Engineer: What is the starting design, and how does it sit on the target?
The target is ferrous iron transport protein A from Bacillota, or possibly one domain of it: MSLYKFNKKENCIIDELPTNDLLLALGLRKGVTVSVLTRQPFGGPIVVKMNNRSIAIDKNVAEQIMARLVS
The binder is an antibody Fv: VH: EVKLLESGPGLVAPSESLSITCTISGFSSIYSSDSWIRQPPGKGLEWLGVIRSDGTTLFNSLFKSRLSITRDNSKSQVFLEMDSLQTDDTAMYYCAKKDYFTLKEYWGQGTSVTVSS VL: EIVMTQSPKFMSTSIGDRVNITCKATQNVDLLLTWYQQKPGQSPQALIFLISNRHTGVPARFTGSGSGTDFTLTINNVKSEDLADYFCLQEYSRDSTFGSGTKLEIK

Modelled complex:
């Protein structure tokens, strides 16, 4: 499922993502766990917690990232 | 160290337009949003608008179509245009950057704009 | 069109006191609430983001709490350097809006 479509307070693991320098710089790679914190409305970025920091990811970038729920 | 500096006209006649440039120096990610905020003398903060990392913009609806926000990443500059100024547009104008990697905010020192005949 | 109402508008306190500044939204703003400090003659600084997360360098005596529509900035053990105006900001609606502001004075 697209990362952009996960609900608040859901934990998910990255399954698939494109290879590019932005995603690497954000620290996003296959197998990383993120928590969805919130999404800014009106096509805004999704805000996720990854390890000990919060990051914002543009909608169009987050839609290219596939993730699954952590049990 | 990331620094933001606003540069504007200082004095504007009523009904004229305002242009302010925010120049960003230091190493800053272009993966960020840039906002404009103003503060009338002795009053609180008023949000004017934002340009997001993907180039989309949101504007304070009280200003309707008076505002334009654009960005030139090659020059590390963000621009505010405001039309049809009146005396109650007199304020300190700030730019602010929010870094998407850390959510850290960087604010300029502000530039004073006075609307007077 | 979300109105953020801060209280108190003005507060005078003593060093060492605990201060609560509240911000009430007319509608749910989710987690999209930031607290700012503006010292005299300076630009605002973000203190707390996403309701309760302190930015790097912000003293632990500043804490944020609340949810939905009701938010509180707490300053424990107030110091003389805390003399400032304080503002909340919501970024949930199309129009982001600042709270009305709280002026904190130190006796």
């Amino acid at each position: 499922m697209s990362l952009y479509k996960f609900n608040k307070k859901e934990n998910c693991i990255i399954d698939e993502l494109p290879t590019n320098d932005l995603l690497l710089a954000l620290g996003l790679r296959k197998g990383v766990t993120v928590s969805v914190l919130t999404r800014q409305p009106f096509g805004g970025p999704i805000v996720v917690k990854m390890n000990n920091r919060s990051i914002a990811i543009d909608k169009n970038v987050a839609e290219q990232i596939m993730a699954r729920l952590v049990s | 160290e990331v620094k933001l500096l606003e540069s504007g006209p200082g004095l504007v006649a009523p009904s004229e337009s305002l242009s302010i440039t925010c120049t960003i120096s230091g190493f800053s990610s272009i993966y960020s949003s840039d906002s404009w905020i103003r503060q009338p003398p002795g009053k609180g903060l008023e949000w004017l608008g934002v340009i997001r990392s993907d180039g989309t913009t949101l504007f304070n609806s009280l200003f309707k179509s008076r505002l334009s926000i654009t960005r030139d990443n090659s020059k590390s500059q963000v621009f505010l245009e405001m039309d049809s100024l009146q005396t109650d547009d007199t304020a300190m104008y700030y730019c602010a950057k929010k870094d998407y990697f850390t959510l850290k905010e960087y604010w300029g020192q502000g530039t004073s704009v006075t609307v007077s005949s | 069109e979300i109105v953020m109402t801060q209280s108190p508008k003005f507060m005078s306190t003593s060093i060492g006191d605990r201060v609560n500044i509240t911000c009430k939204a007319t509608q749910n703003v989710d987690l999209l609430l930031t607290w700012y400090q503006q010292k005299p003659g300076q630009s605002p600084q973000a203190l707390i983001f996403l309701i309760s997360n302190r930015h790097t360098g912000v003293p632990a005596r500043f804490t944020g709490s609340g949810s939905g529509t009701d938010f509180t900035l707490t300053i424990n053990n107030v110091k003389s350097e805390d003399l400032a105006d304080y503002f909340c900001l919501q970024e949930y609606s199309r129009d982001s809006t600042f709270g009305s502001g709280t002026k904190l004075e130190i006796k």

Analyst: No experiment stands behind the structures or binding outcomes here; both are predictions. Numbering runs sequentially along each chain, and residues not marked heavy-chain or light-chain belong to the target.

The heavy chain reaches helical Leu22 and Leu26, the strand from Ser54 to Ala56, and Asp58 just beyond. The light chain covers Lys8, Leu37, Thr38 and Gln40. Both meet the loop carrying Pro41 and Phe42. Each round is compared with the parent sequence, the best design so far.

Engineer: Heavy-chain Arg52 hydrogen-bonds to the backbone of Pro41 and Phe42 and packs against Pro45. With R52W, what happens to binding?

Analyst: Predicted binding stays put, so the parent sequence stands. Tryptophan lies along Phe42, Gly43, Gly44 and Pro45, and heavy-chain Tyr100 gains a hydrogen bond to Asp58. The broad ring's packing may offset the lost backbone bonds.

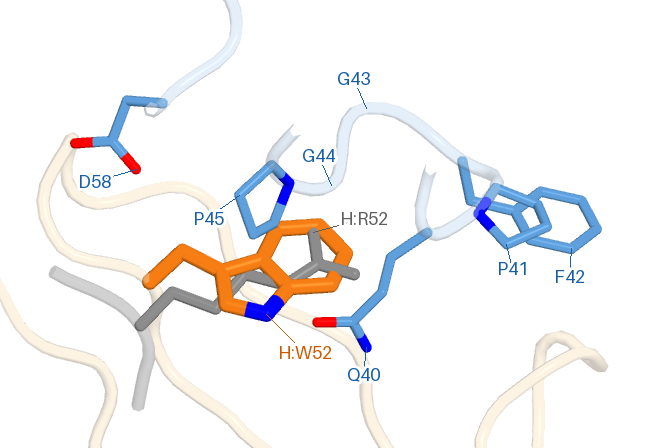
Heavy-chain R52W beside target residues Gln40 to Pro45 and Asp58, with the old side chain gray, the new one orange and the target blue. Throughout, dashed lines are the polar contacts of just the one model drawn; the description keeps to bonds found in a majority of the models.

Engineer: Heavy-chain Asp54 rests against Asp58, like charge beside like. What's the verdict on heavy-chain R52M+D54T?

Analyst: Unfavourable, with weaker predicted binding. Methionine packs only against Gly44, while threonine grazes Asp58, Lys59 and Asn60. Losing the loop's hydrogen bonds without gaining a broad ring may outweigh any relief of repulsion.

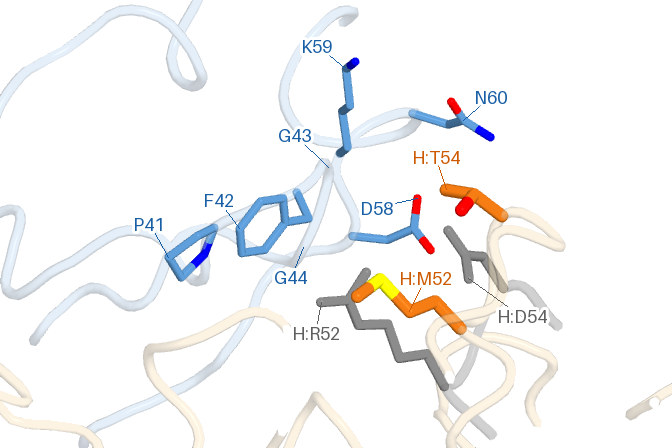
Heavy-chain R52M+D54T with target residues Pro41 to Gly44 and Asp58 to Asn60.

Engineer: Heavy-chain Tyr100 packs against Pro45 and Ala56, and its backbone hydrogen-bonds to that of Ala56. Does heavy-chain R52V+Y100L, which also removes the loop-binding arginine, make a better binder?

Analyst: No, a far worse one by prediction. The variant has no reliable placement, so its contacts can't be read. Shrinking two large interface residues together plausibly removes too much support.

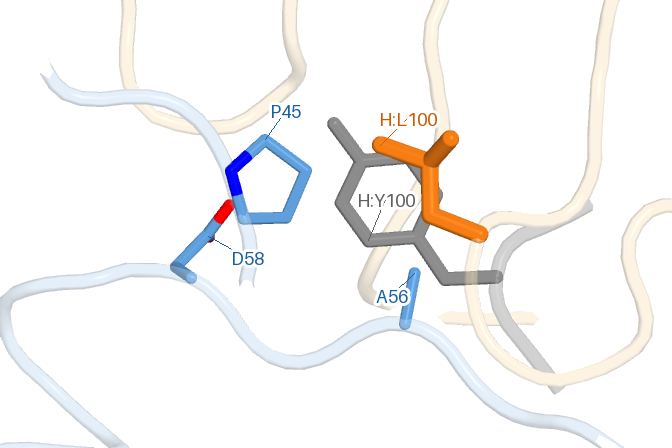
Heavy-chain Y100L, laid onto the earlier design's pose, with target Pro45, Ala56 and Asp58.

Engineer: Light-chain Tyr92 sits against Pro41, and heavy-chain Asp54 still faces Asp58. What's heavy-chain D54S + light-chain Y92G likely to do to binding?

Analyst: Diminish it, according to the prediction. Serine only brushes Asp58, glycine hardly reaches Pro41, and heavy-chain Tyr31 loses Leu26. Glycine might loosen its loop, but the pair doesn't reveal which replacement is responsible.

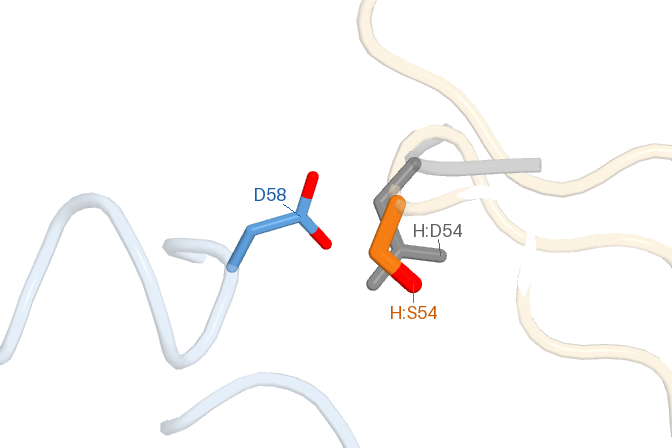
Heavy-chain D54S beside target Asp58.

Engineer: Heavy-chain Leu103 touches Ser54, while light-chain Asn53 has no stable contact. Would the heavy-chain L103F + light-chain N53E variant bind less well than the parent sequence?

Analyst: No, it is predicted to bind better, and becomes the parent sequence. Phenylalanine spreads across Val47, Ser54, Ile55 and Ala56, and glutamate hydrogen-bonds to Ser54. Heavy-chain Tyr31 trades Leu26 and its bond to the Asp58 backbone for Val61 and a hydrogen bond to Asn20. Fuller coverage of the strands probably helps, though neither replacement can take sole credit.

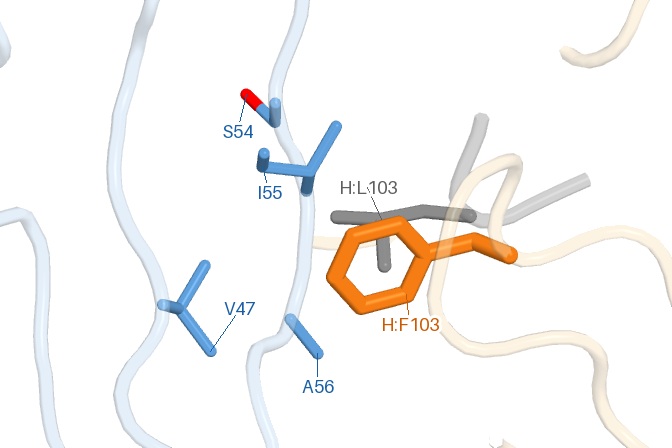
Heavy-chain L103F with target Val47, Ser54, Ile55 and Ala56.

Engineer: Back to light-chain Tyr92, against Pro41. Is the Y92N variant worse at binding?

Analyst: No, it is predicted to be better, and is carried forward. Asparagine scarcely meets Pro41, heavy-chain Phe101 loses Leu22, and light-chain Glu91 loses a backbone hydrogen bond to Gln40. These contacts don't explain the gain.

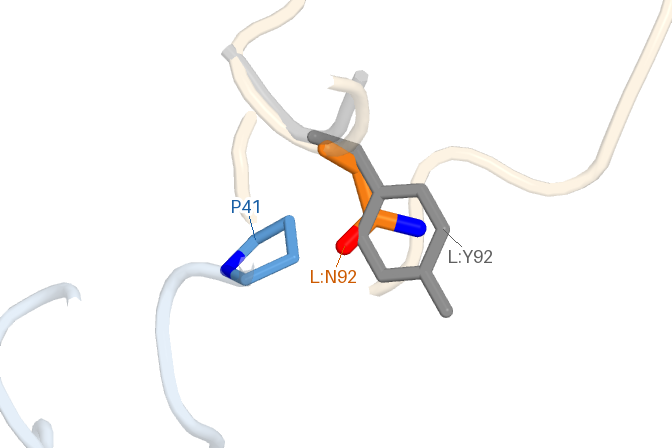
Light-chain Y92N beside target Pro41.

Engineer: Heavy-chain Arg52 now packs against Gly44, still bonding to the Pro41 and Phe42 backbone. What happens to binding with R52S?

Analyst: Predicted binding decreases, so arginine stays. Serine makes no lasting contact. It is probably too short either to reach the backbone carbonyls or to cover the loop as tryptophan does.

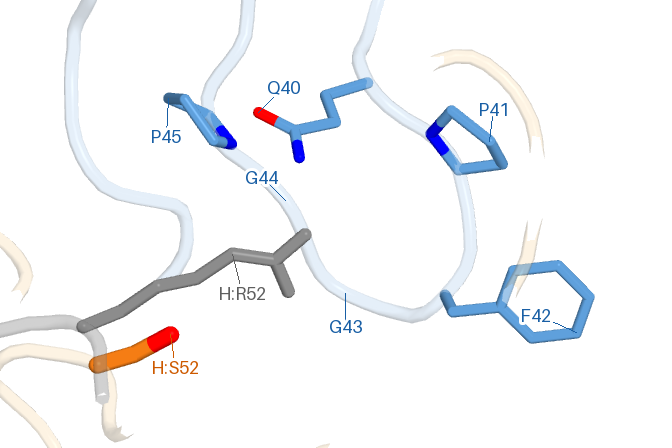
Heavy-chain R52S with target residues Gln40 to Pro45.

Engineer: Heavy-chain Ser29 grazes Leu22, and heavy-chain Asp54 now only skims Gly43, Asp58, Lys59 and Asn60. What's the verdict on heavy-chain S29I+D54S?

Analyst: Favourable: predicted binding improves, and both replacements join the parent sequence. The new serine makes backbone hydrogen bonds with Asp58 and Asn60. The isoleucine has no consistent contact, but neighbouring heavy-chain Ile30 now packs against Leu22, and heavy-chain Arg52 adds a bond to the Gly43 backbone. Removing a negative charge near Asp58 may help, although D54S also appears in an earlier losing pair, so its own share is uncertain.

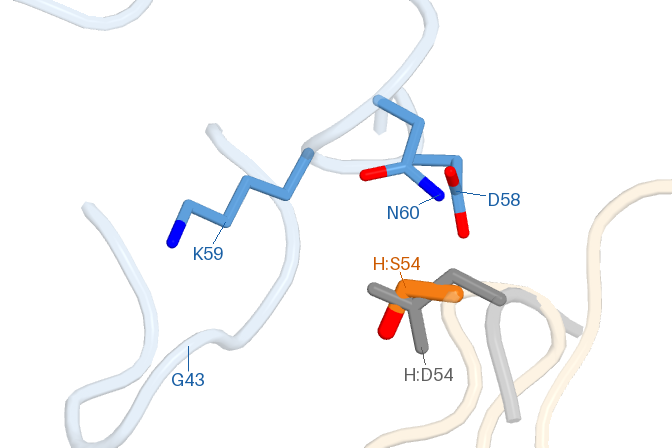
Heavy-chain D54S with target Gly43, Asp58, Lys59 and Asn60.

Engineer: Heavy-chain Ile30 touches Leu22, and heavy-chain Phe101 touches Leu26. Does heavy-chain I30V+F101W make a better binder?

Analyst: No, it's predicted to be about the same, and isn't kept. Valine retains Leu22. Tryptophan reaches Leu23, Leu26, Leu28, Ile55 and Ile57, with a backbone hydrogen bond to Arg53. This hydrophobic patch seems to have room for a larger ring, but the extra contact brings the pair no clear gain.

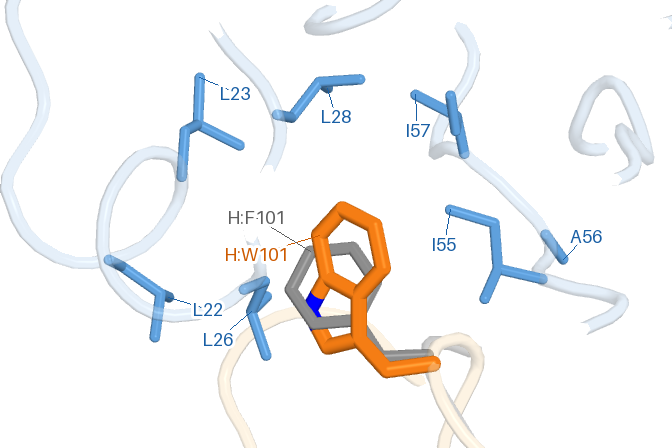
Heavy-chain F101W with target Leu22, Leu23, Leu26, Leu28 and Ile55 to Ile57.

Engineer: Heavy-chain Tyr100 now packs against Pro45, Ala56 and Asp58, keeping its backbone bond to Ala56. What's Y100F likely to do?

Analyst: Likely diminish binding, by prediction. Phenylalanine retains only the packing against Ala56, and heavy-chain Ser54 loses its bonds to Asp58 and Asn60. Since only a hydroxyl is removed, that group presumably helps seat the ring near Asp58.

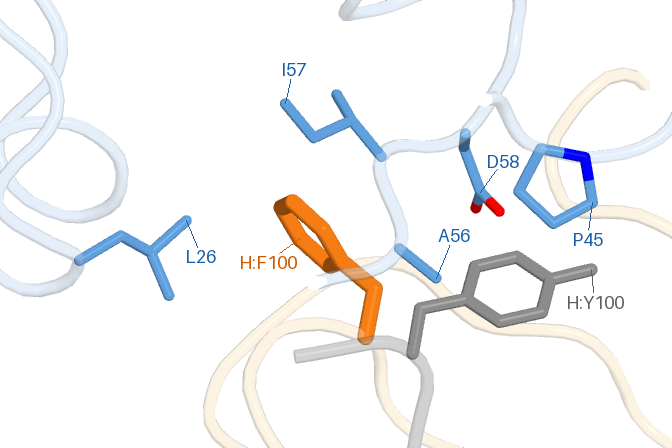
Heavy-chain Y100F with target Leu26, Pro45 and Ala56 to Asp58.

Engineer: Light-chain Arg94 lies against Phe42. Would the R94E variant bind less well?

Analyst: No, it is expected to bind about as well, and the parent sequence stands. Glutamate also packs against Phe42, suggesting that the side chain's carbon stem matters more here than its charge.

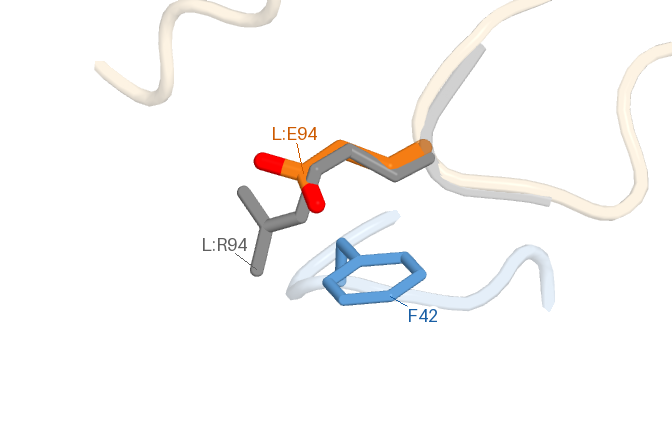
Light-chain R94E beside target Phe42.

Engineer: Light-chain Asp30 forms a salt bridge with Lys8 and a hydrogen bond to Thr38, and heavy-chain Tyr100 spans Pro45, Ala56 and Asp58. Is heavy-chain Y100R + light-chain D30L worse at binding?

Analyst: Yes, far worse in the prediction. Arginine abandons the tyrosine's site for Leu22, which heavy-chain Ile30 and Tyr31 both lose. Leucine only brushes Lys8 and Thr38, and cannot replace the polar bonds. Disruption on both chains probably accounts for the size of the drop.

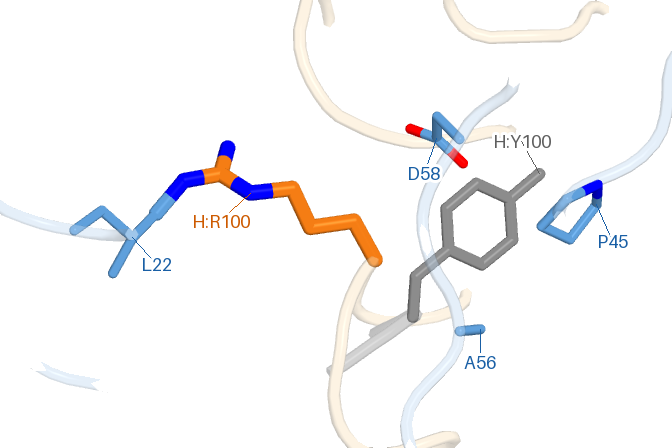
Heavy-chain Y100R with target Leu22, Pro45, Ala56 and Asp58.

Engineer: Heavy-chain Ser54 has those backbone hydrogen bonds with Asp58 and Asn60. What does S54T do to binding?

Analyst: Predicted binding stays put, and serine remains. Threonine packs against the same two residues instead, while heavy-chain Arg52 loses its bond to Gly43. Either small, neutral side chain appears to fit, so those particular bonds seem dispensable.

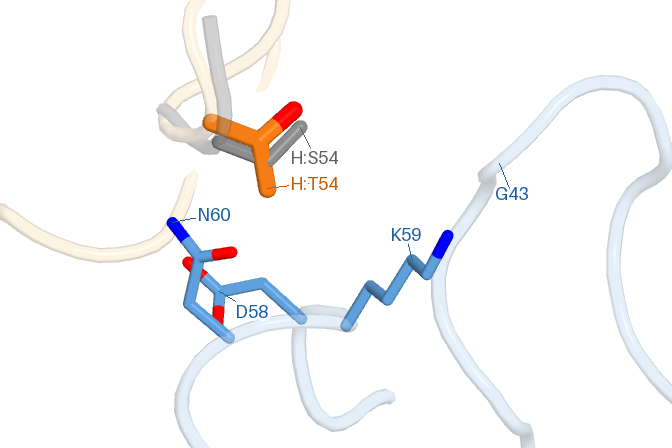
Heavy-chain S54T with target Gly43, Asp58, Lys59 and Asn60.

Engineer: Heavy-chain Ser53 hydrogen-bonds to Asp58, and light-chain Leu50 packs against Val47. What's the verdict on heavy-chain S53T + light-chain L50S?

Analyst: Very unfavourable, with much weaker predicted binding. Threonine only grazes Asp58, the new serine loses Val47, and heavy-chain Ser54 loses both its bonds. The added methyl may misalign the hydroxyl while the smaller light-chain residue uncovers a hydrophobic spot, but their effects can't be separated.

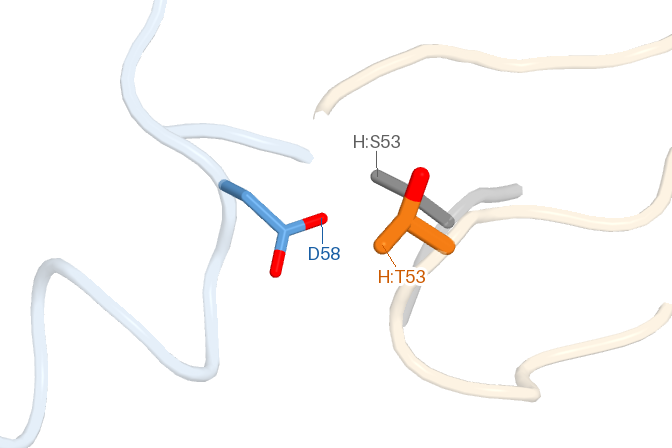
Heavy-chain S53T beside target Asp58.

Engineer: Light-chain Glu53 now makes a salt bridge with Lys49 as well as its hydrogen bond to Ser54, and light-chain Arg94 rests on Phe42. Does light-chain E53L+R94Y make a better binder?

Analyst: No, a worse one by prediction. Leucine makes neither bond and hardly touches Ser54, while tyrosine keeps the Phe42 contact. Since light-chain position 94 tolerates even a charge reversal, losing the glutamate is the likelier cause.

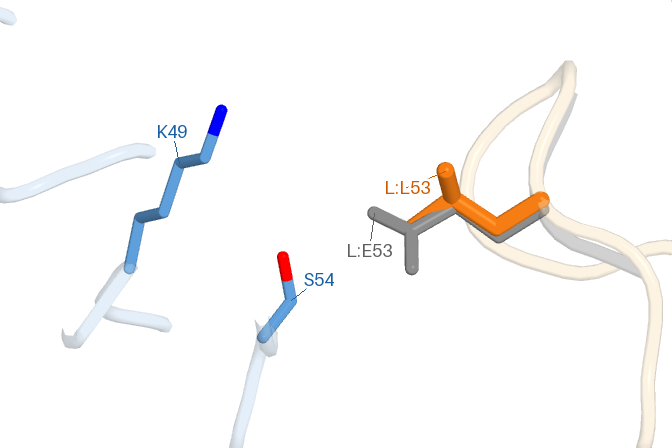
Light-chain E53L with target Lys49 and Ser54.

Engineer: Take light-chain Glu53 again, bonded to Lys49 and Ser54, along with heavy-chain Tyr100 on Pro45, Ala56 and Asp58. What's heavy-chain Y100W + light-chain E53T likely to do?

Analyst: Diminish predicted binding sharply. Tryptophan keeps its packing and backbone bond with Ala56 but loses Pro45 and Asp58, and threonine finds no stable partner. Like phenylalanine, tryptophan lacks the hydroxyl, which may compound the loss of the salt bridge.

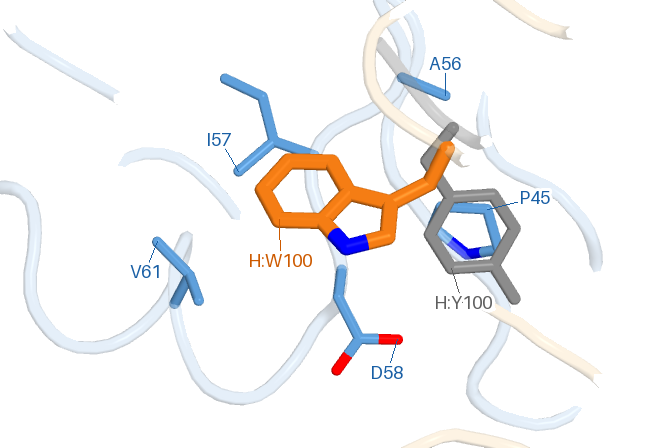
Heavy-chain Y100W with target Pro45, Ala56, Ile57, Asp58 and Val61.

Engineer: Heavy-chain Arg52 bonds to the backbone from Pro41 to Gly43 and packs against Gly44, while light-chain Asn92 just brushes Pro41. Would heavy-chain R52S + light-chain N92G bind less well?

Analyst: Yes, it is predicted to bind far less well. Serine again loses the loop, glycine only skims Pro41, and heavy-chain Tyr31 and Ser54 both let go of Asp58. R52S is unfavourable alone. Glycine may add to that, though the parent sequence has changed since then.

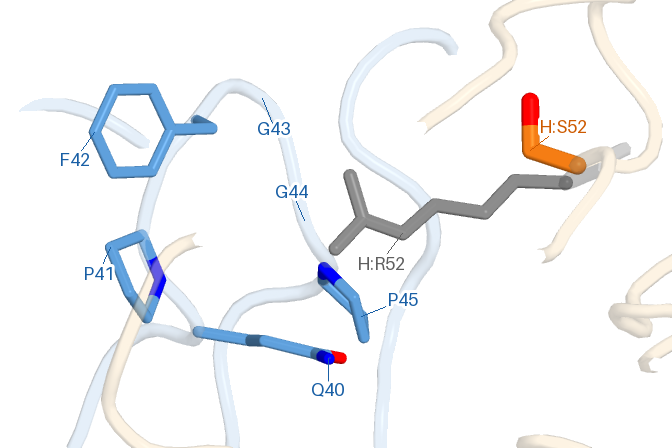
Heavy-chain R52S with target residues Gln40 to Pro45.

Engineer: Heavy-chain Ser53 hydrogen-bonds to Asp58, and light-chain Ser93 lightly touches Pro41 and Phe42. Is heavy-chain S53R + light-chain S93T worse at binding?

Analyst: Yes, it is predicted to be worse. Arginine forms a salt bridge with Asp58, and threonine touches as lightly as serine did. However, heavy-chain Ser54 loses both its bonds, and light-chain Glu91 loses its regained bond to Gln40. Arginine's bulk may unsettle the fit more than its charge helps.

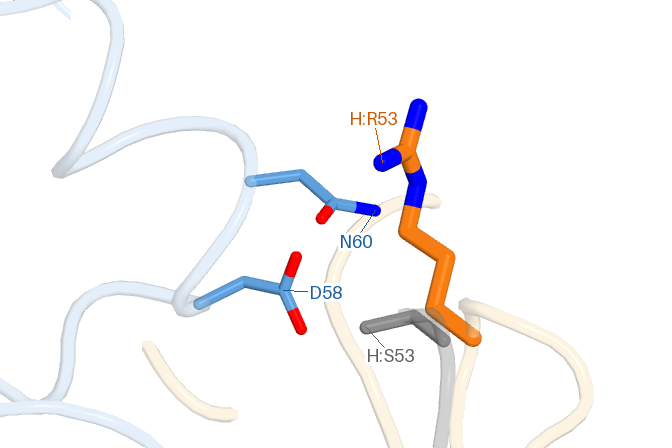
Heavy-chain S53R with target Asp58 and Asn60.

Engineer: Which design comes out best overall?

Analyst: The parent sequence from round eight, carrying heavy-chain S29I+D54S+L103F and light-chain N53E+Y92N. It is predicted to bind far better than the starting design, with a confidently modelled interface.
Its sequence is: VH: EVKLLESGPGLVAPSESLSITCTISGFSIIYSSDSWIRQPPGKGLEWLGVIRSSGTTLFNSLFKSRLSITRDNSKSQVFLEMDSLQTDDTAMYYCAKKDYFTFKEYWGQGTSVTVSS VL: EIVMTQSPKFMSTSIGDRVNITCKATQNVDLLLTWYQQKPGQSPQALIFLISERHTGVPARFTGSGSGTDFTLTINNVKSEDLADYFCLQENSRDSTFGSGTKLEIK

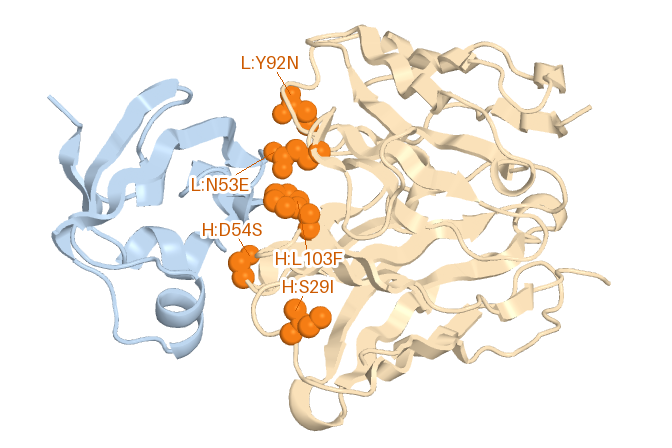
The whole final complex, with the target pale blue, the binder pale orange and the side chains that differ from the start as orange spheres.

Engineer: So what does this target want from a binder?

Analyst: On the heavy chain, the predictions favour tyrosine at 100, spanning Pro45, Ala56 and Asp58, and a large residue at 52: arginine to bond to the Pro41 to Gly43 backbone, or tryptophan to cover that loop. Near Asp58 they favour small, neutral residues, with serine at 53 and serine or threonine at 54. The best design also has hydrophobic cover from heavy-chain Ile30, Tyr31 and Phe101 over Leu22 and Leu26, and from heavy-chain Phe103 over Val47 and the strand from Ser54 to Ala56.

On the light chain, they favour acids at 30 and 53, facing Lys8 and Lys49, and leucine at 50 against Val47, though that evidence comes from paired replacements. Asparagine is preferred to tyrosine at 92, and the charge at 94 seems to matter little.

They argue against shortening heavy-chain Arg52 or replacing heavy-chain Tyr100, even with another aromatic. Less directly, they disfavour enlarging heavy-chain Ser53, removing those light-chain acids or putting glycine at light-chain 92. Extra packing or a new salt bridge is no guarantee of better predicted binding.